Shaping a minibinder against a DUF6314 domain

A tyrosine, set between an alanine and an arginine on one of the target's strands, is the landmark of the site examined here. The target is a DUF6314 domain-containing protein from Streptoalloteichus, and the sequence shown may be just one domain of it. The binder is a 63-residue minibinder. All structures and binding effects described here are predicted by computation, not measured in a laboratory.

Target sequence: MNGESTVDSGGPGARRVLGSRAVVEERPATGPADPAGPVTAHHPTPTRALFDSLVGQWALSRTISGFGVFDGTARFRPIQADVLRYREEGELVTATGERGPAYREYFYLLRGERILVCFTDTEPGGRVLHDLLPAGSGAGPLSASAVHHCGRDVYTGHYDFRAPDRFDVRIEVRGPAKDYTIRSTYRRA

Starting binder sequence: MTLKELFNALQSVLKNNGGKATLTITVPPDDDIEEKVKKFVELLKAFAPDTKITFTFKKIEKK

The predicted pose of the binder on its target:
């Protein structure tokens, strides 16, 4: 009955499981000390913990090699339990000083141990920029890399989640007429 | 139209079309503005992955 972290985990009355059952479900004998197991389930996976830690506002500084810079703010707002709406807004400045306002939005979706960074021109998960599998050694920082293909252009992202108050994203863009790097530094506002 | 107004309009088009747009911009023949707009468009395209813009300048004809 279940491969979850879920209730069929632990072997629900395994003695009658696939014999049918059943049942049941039975409530834990431990009762109220852990009525929602959820309290003890405050040991989220590293990816869940990272995902939840993104919520809020960030100061954002970005360089786009050969083209210009961007400075502004980014915000992750929860819109569902496993979906954040990301919005950055600020000012772009070209290498020769031309300026203009800019913004960009994504969805960040938690799917198991993965975080999907998705475009917002369709439903969450419909069009993915980067599918990240964050990993790290020990209790230290997490990182992930992913590749996005758009026609003949390739967007290789490197995400480095250094601490609760800082992360960096580097996207290498390569294509028949593209060869540049986007470097973004986020610091908790 | 000022450069700032043009930049805002370009950003709005990119946002509304999911990065797919065909733009025609009419500019004076003396085109310092054209070069500035081209630079800003390239920055927007670099800034927004999957942006697919066909960009055409039309110059006002002089006689």
């Amino acid at each position: 009955m279940n491969g979850e972290s879920t209730v069929d985990s632990g072997g629900p009355g395994a003695r009658r499981v696939l014999g049918s059952r059943a049942v049941v479900e039975e409530r834990p004998a431990t009762g109220p000390a852990d009525p929602a197991g959820p309290v003890t389930a405050h040991h989220p996976t590293p990816t869940r913990a990272l995902f939840d830690s993104l919520v809020g506002q960030w100061a954002l500084s970005r360089t786009i090699s050969g083209f210009g810079v961007f400075d502004g703010t980014a915000r992750f707002r929860p819109i569902q339990a496993d979906v954040l709406r990301y919005r950055e807004e600020g000012e772009l400045v070209t290498a020769t000083g031309e300026r203009g306002p800019a913004y960009r939005e994504y969805f960040y979706l938690l799917r198991g141990e993965r975080i999907l960074v998705c475009f917002t021109d369709t439903e969450p998960g419909g069009r993915v920029l980067h599918d990240l599998l964050p990993a790290g050694s020990g209790a230290g920082p997490l990182s992930a890399s992913a590749v996005h293909h758009c026609g003949r252009d390739v967007y290789t992202g490197h995400y480095d989640f250094r601490a609760p108050d800082r992360f960096d994203v580097r996207i290498e863009v390569r294509g028949p007429a593209k060869d540049y790097t986007i470097r973004s530094t986020y610091r908790r506002a | 139209m000022t450069l700032k107004e043009l930049f805002n309009a370009l950003q709005s088009v990119l946002k509304n079309n999911g990065g797919k747009a065909t733009l025609t911009i009419t500019v004076p023949p003396d085109d310092d503005i054209e070069e500035k707009v081209k630079k800003f468009v390239e920055l927007l395209k670099a800034f927004a992955p999957d942006t697919k813009i066909t960009f055409t300048f039309k110059k006002i004809e002089k006689k």

The starting design has no reliably predicted position on the target. Each variant is made from the best design so far and compared with it, and every change is to a binder residue.

The first variant, K15F, replaces a lysine in the binder's first helix with an aromatic residue. With the starting complex unresolved, Lys15 has no partner that can be named. Predicted binding after K15F is worse than that of the starting design. The variant does not settle on the target either, so no contacts explain the difference, and Lys15 stays.

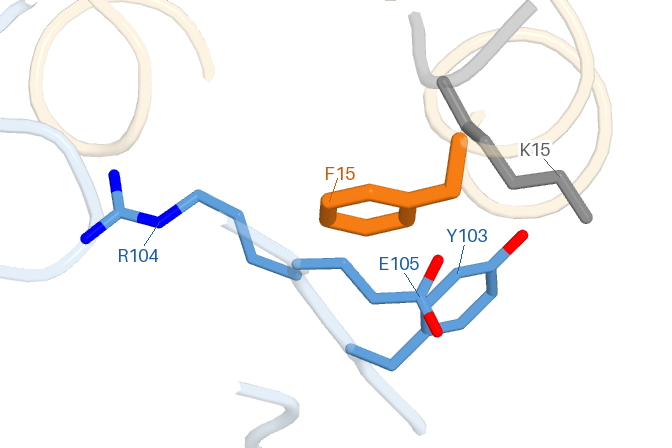
K15F near target Tyr103, Arg104 and Glu105, with the old side chain in gray, the new one in orange and target residues in blue. Here and below, any dashes link polar atoms that lie close in one sampled model; some don't hold up in repeat predictions, and the text doesn't count them.

K39R exchanges one positive side chain for another in the second helix, where the lysine likewise has no assignable contacts. Following K39R, the target is predicted to be bound better than by the starting design. A defined complex now emerges, in which Arg39 lies against target Thr96 and Glu98, forming a hydrogen bond with the first and a salt bridge with the second. Arginine's broad guanidinium group can engage several acceptors at once, which probably helps fix the helix in place. K39R is carried forward.

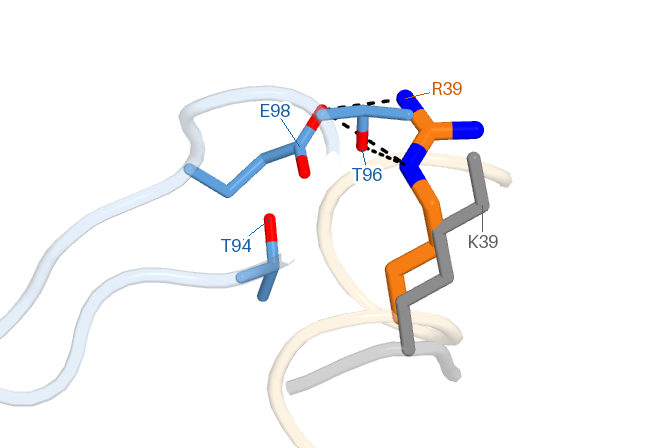
K39R beside target Thr94, Thr96 and Glu98.

P49E alters the loop after the second helix, where binder Pro49 rests against target Phe119, Leu129 and Tyr155. This variant is one to drop, as it is predicted to bind far worse. The model no longer places the binder with any certainty. Proline restrains the backbone and offers a nonpolar ring, and a flexible, charged glutamate plausibly does neither job.

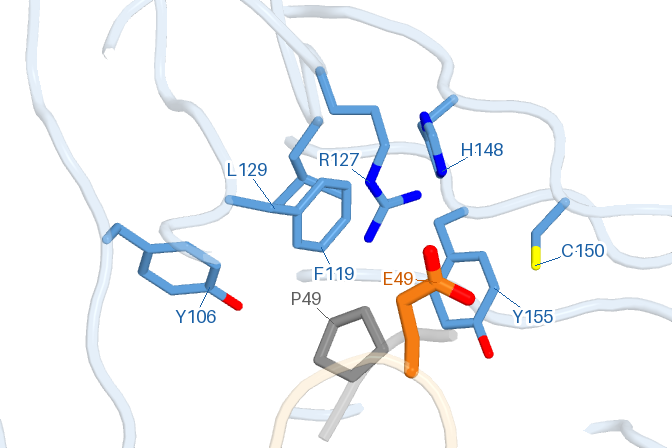
P49E among target residues including Phe119, Leu129 and Tyr155.

Consider K45H, in the second helix, where binder Lys45 only grazes target Tyr180. This change makes computed binding far worse, and the binder again lacks a dependable placement. So slight an original contact does not explain so large a loss. Histidine is less favorable to a helix than lysine and is usually uncharged, but either explanation is a guess.

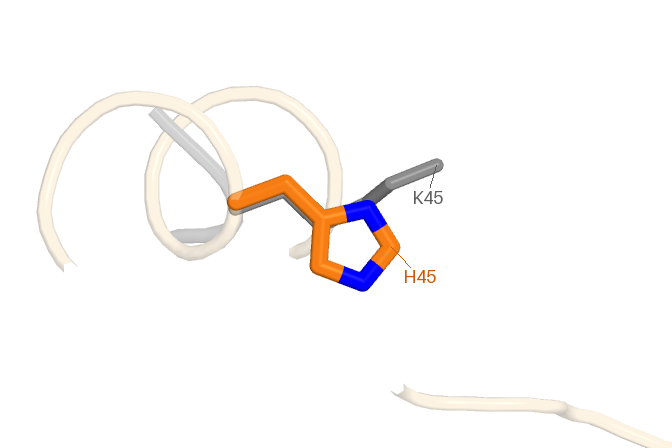
K45H, with no target residue near enough to be drawn.

F40I/K52S makes two changes together. Binder Phe40, in the second helix, lies against target Leu92, Thr94, Arg99 and Gly100, while Lys52, in the loop, just brushes Cys150 and Asp153. The variant is predicted to gain affinity for the target. Ile40 touches Glu98, and Ser52 has no lasting partner. Elsewhere, binder Phe7 reaches target Leu92, the backbone of binder Thr51 forms a hydrogen bond with Lys178, and binder Leu43 loses contact with Ile64. The smaller residue at position 40 may leave room for Phe7, but neither change is tested alone, so neither can take the credit. Both join K39R in the best design so far.

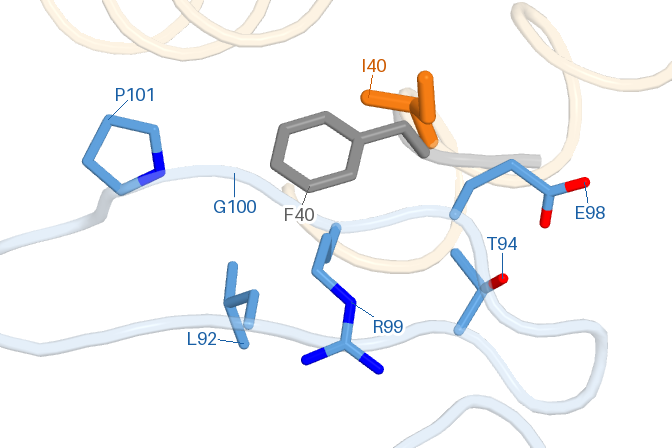
The F40I change of F40I/K52S, with target Leu92, Thr94 and Glu98 to Pro101.

Q11L puts a nonpolar residue in the first helix, where binder Gln11 contacts target Ala102 and Tyr103 and forms a hydrogen bond with the Tyr103 backbone. Modelled binding after Q11L is worse than that of the best design so far. The binder shifts, and Leu11 lies against Gly100. Binder Phe7 trades Gly100 for Thr94 and Glu98, Lys4 leaves target Pro101, and Arg39 gains a hydrogen bond to the backbone of target Gly66. Leucine's side chain cannot form hydrogen bonds, so the likely cost is a polar anchor that holds the helix in register.

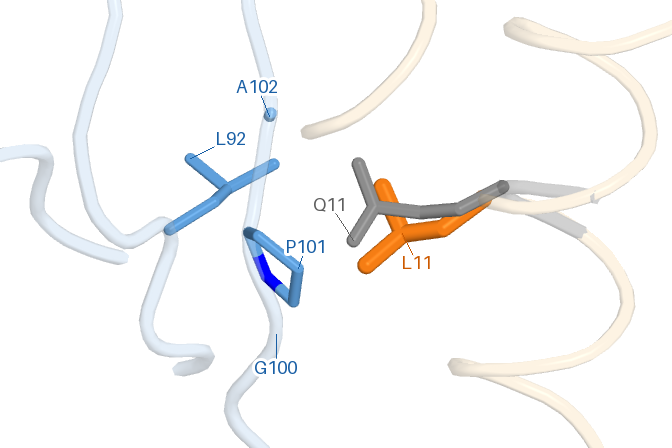
Q11L near target Leu92, Gly100, Pro101 and Ala102, with the old binder laid onto the new pose.

D50M changes a loop residue with many partners. Binder Asp50 touches target Phe119, His148 and Cys150, forms a salt bridge with Arg127 and a hydrogen bond with His148, and bonds through its backbone to Tyr155. Following D50M, the target is expected to be bound less well than by the best design so far. Met50 fits against Phe119, Leu129, His148, Cys150 and Tyr155, but the salt bridge and hydrogen bonds are gone, and neighboring Pro49 loses Phe119 and Leu129. Broader nonpolar contact apparently does not repay the loss of well-matched polar interactions.

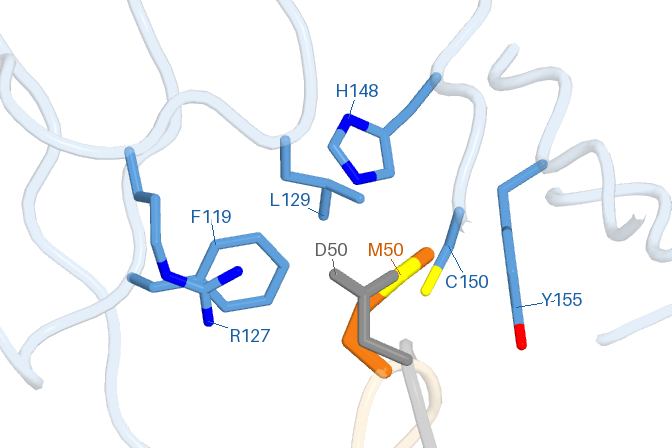
D50M among target Phe119, Arg127, Leu129, His148, Cys150 and Tyr155.

A46L enlarges a residue of the second helix, where binder Ala46 sits against target Phe67 and Tyr180. The variant is discarded, since it is predicted to bind far worse. No trustworthy complex remains to inspect. One reasonable inference is that alanine lets the helix approach these two rings closely, and that leucine disturbs the fit.

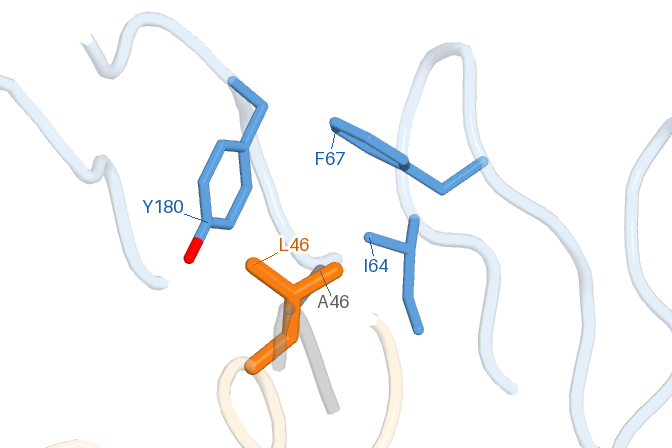
A46L beside target Ile64, Phe67 and Tyr180.

Consider F47Y, which adds a hydroxyl at the end of the second helix. Binder Phe47 is surrounded by target Ile64, Phe70, Leu92, Ala102, Tyr103 and Arg104. The change improves predicted binding. Tyr47 keeps all these neighbors, adds a hydrogen bond with Glu88, and forms a backbone hydrogen bond with Arg104. The pocket seems to suit tyrosine because it has largely nonpolar walls for the ring and a carboxylate within reach of the hydroxyl. F47Y is carried forward.

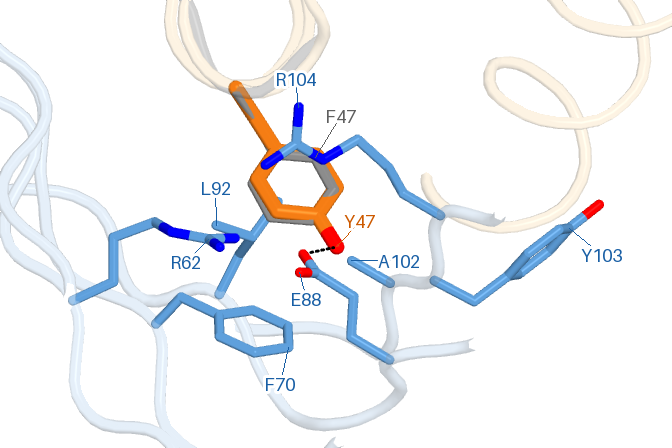
F47Y with target residues including Phe70, Glu88, Leu92 and Arg104.

D50G removes the side chain with which binder Asp50 engages target Arg127, His148, Phe119 and Cys150. This variant is predicted to lose affinity for the target. Gly50 keeps only the backbone hydrogen bond with Tyr155, and Pro49 again loses Phe119 and Leu129. Since both methionine and glycine fall short, the aspartate's carboxylate probably matters, both for its own partners and for positioning the adjacent proline.

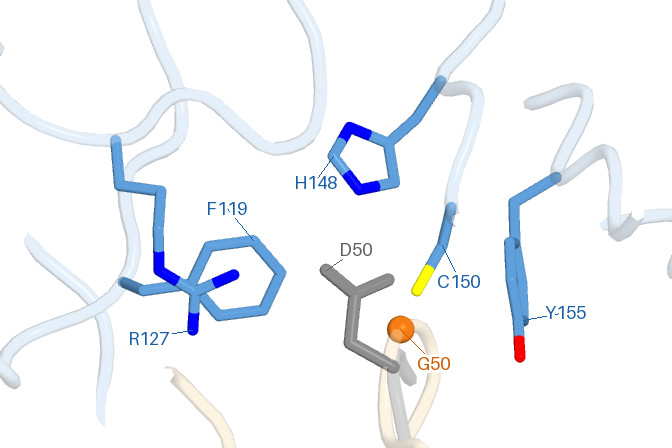
D50G near target Phe119, Arg127, His148, Cys150 and Tyr155.

G18R adds a long, positive side chain to the loop after the first helix, where binder Gly18 makes only glancing contact with target Asp121. Computed binding after G18R is about on par with that of the best design so far. Arg18 forms a salt bridge with Asp121 but also approaches the positive Arg127. Binder Lys15 gains a hydrogen bond to the Tyr103 backbone, while Pro49 loses Leu129. The gains and losses may simply cancel, and the change is not kept.

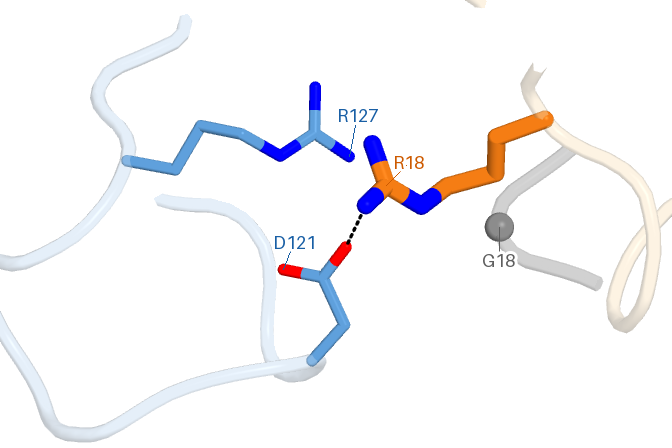
G18R beside target Asp121 and Arg127.

K15A shortens binder Lys15, which in the best design so far forms a salt bridge with target Glu105. Following K15A, the model has the target bound worse than before. Ala15 touches Tyr103, but the salt bridge is lost, as is a hydrogen bond from binder Gln11 to the backbone of target Pro101. Together with K15F, this suggests that the position benefits from a long side chain with a charged tip that can reach polar groups.

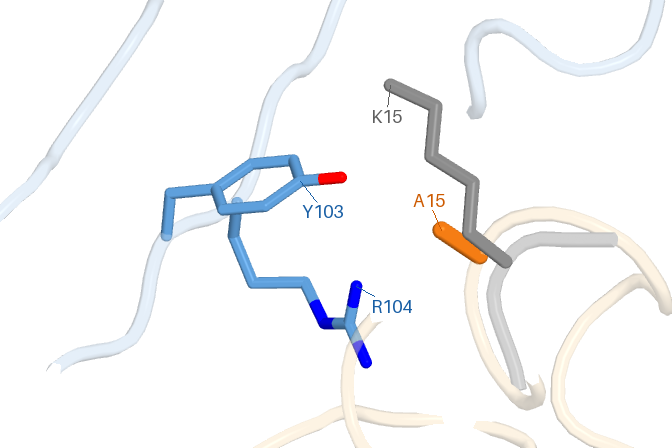
K15A near target Tyr103 and Arg104, with the old binder laid onto the new pose.

A48F places an aromatic ring at the start of the loop after the second helix, where binder Ala48 touches target Arg104. The variant is a keeper, predicted to bind the target better. Phe48 also lies against Arg104, and binder Lys15 now forms hydrogen bonds with both the backbone and side chain of Tyr103, although Pro49 loses Leu129. A ring offers arginine a broader surface than a methyl group does, and may allow a cation–π interaction. A48F becomes part of the best design so far.

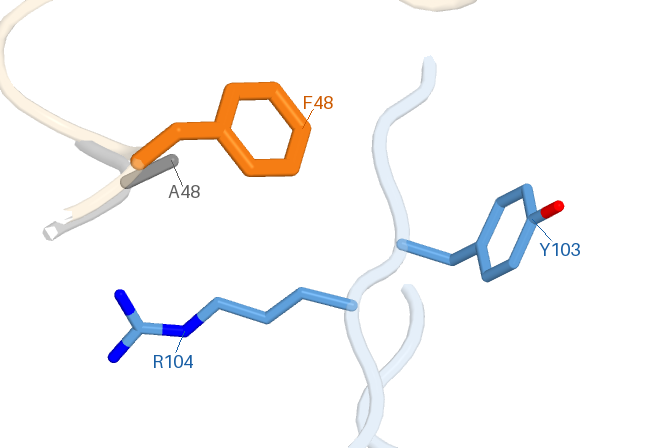
A48F beside target Tyr103 and Arg104.

Consider A46W, which puts the largest side chain where binder Ala46 meets target Phe67 and Tyr180. The change worsens predicted binding. Trp46 retains both partners, adds Ile64 and Lys178, and forms a backbone hydrogen bond with Tyr180, so the contacts alone do not explain the loss. Leucine and tryptophan both do worse than alanine, which suggests that a close fit matters more here than added surface. Bulk is not a simple guide, however, since the smaller leucine causes the greater loss, albeit in an earlier design.

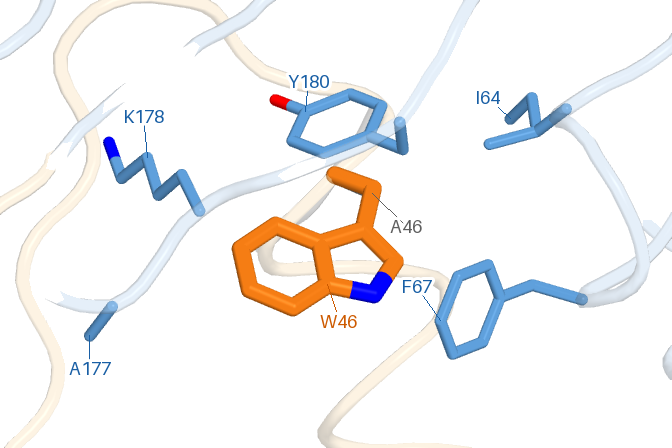
A46W among target Ile64, Phe67, Ala177, Lys178 and Tyr180.

P49E now returns in a binder that has since acquired F40I/K52S/F47Y/A48F, and whose Pro49 touches target Phe119 and Tyr155. The variant is predicted to lose a great deal of affinity. This time the complex can be examined: Glu49 forms a salt bridge with Arg104 and a hydrogen bond with Tyr106, and it keeps Tyr155 but not Phe119. A large loss in two backgrounds suggests that proline's shape and nonpolar contact are worth more than these polar bonds.

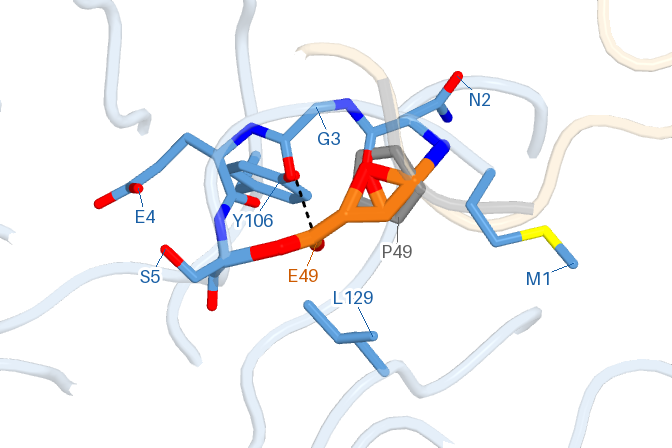
P49E with target Tyr106, Leu129 and the N-terminal residues Met1 to Ser5.

The best design overall carries K39R/F40I/F47Y/A48F/K52S. It is predicted to bind far better than the starting design, and its interface is modelled with confidence.

Final binder sequence: MTLKELFNALQSVLKNNGGKATLTITVPPDDDIEEKVKRIVELLKAYFPDTSITFTFKKIEKK

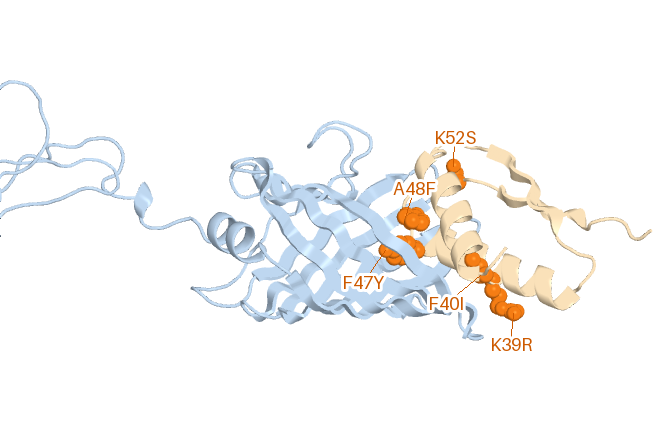
The whole final complex, with the target in pale blue, the binder in pale orange and the side chains that differ from the start as orange spheres.

The predictions favor a binder whose second helix and following loop carry most of the interface. They favor arginine at binder position 39, facing target Thr96 and Glu98, a small residue at 46 against Phe67 and Tyr180, and tyrosine at 47 to fill the pocket and reach Glu88. Binder Leu43, never varied, covers the surface around target Phe67 and Leu92. In the loop, they favor an aromatic ring at 48 against Arg104, proline at 49 against Phe119 and Tyr155, and aspartate at 50 for Arg127 and His148. On the first helix, Gln11 and Lys15 supply hydrogen bonds around target Tyr103, while Phe7 adds nonpolar contact with Leu92. Ile40 and Ser52 are supported only as a pair.

The predictions argue against nonpolar replacements at binder positions 11 and 15, histidine at 45, bulky residues at 46, glutamate at 49 and removal of the carboxylate at 50. An added salt bridge, as at position 18, need not help. In these models the target rewards side chains that match the local shape and polarity, and extra contacts alone do not make a better design.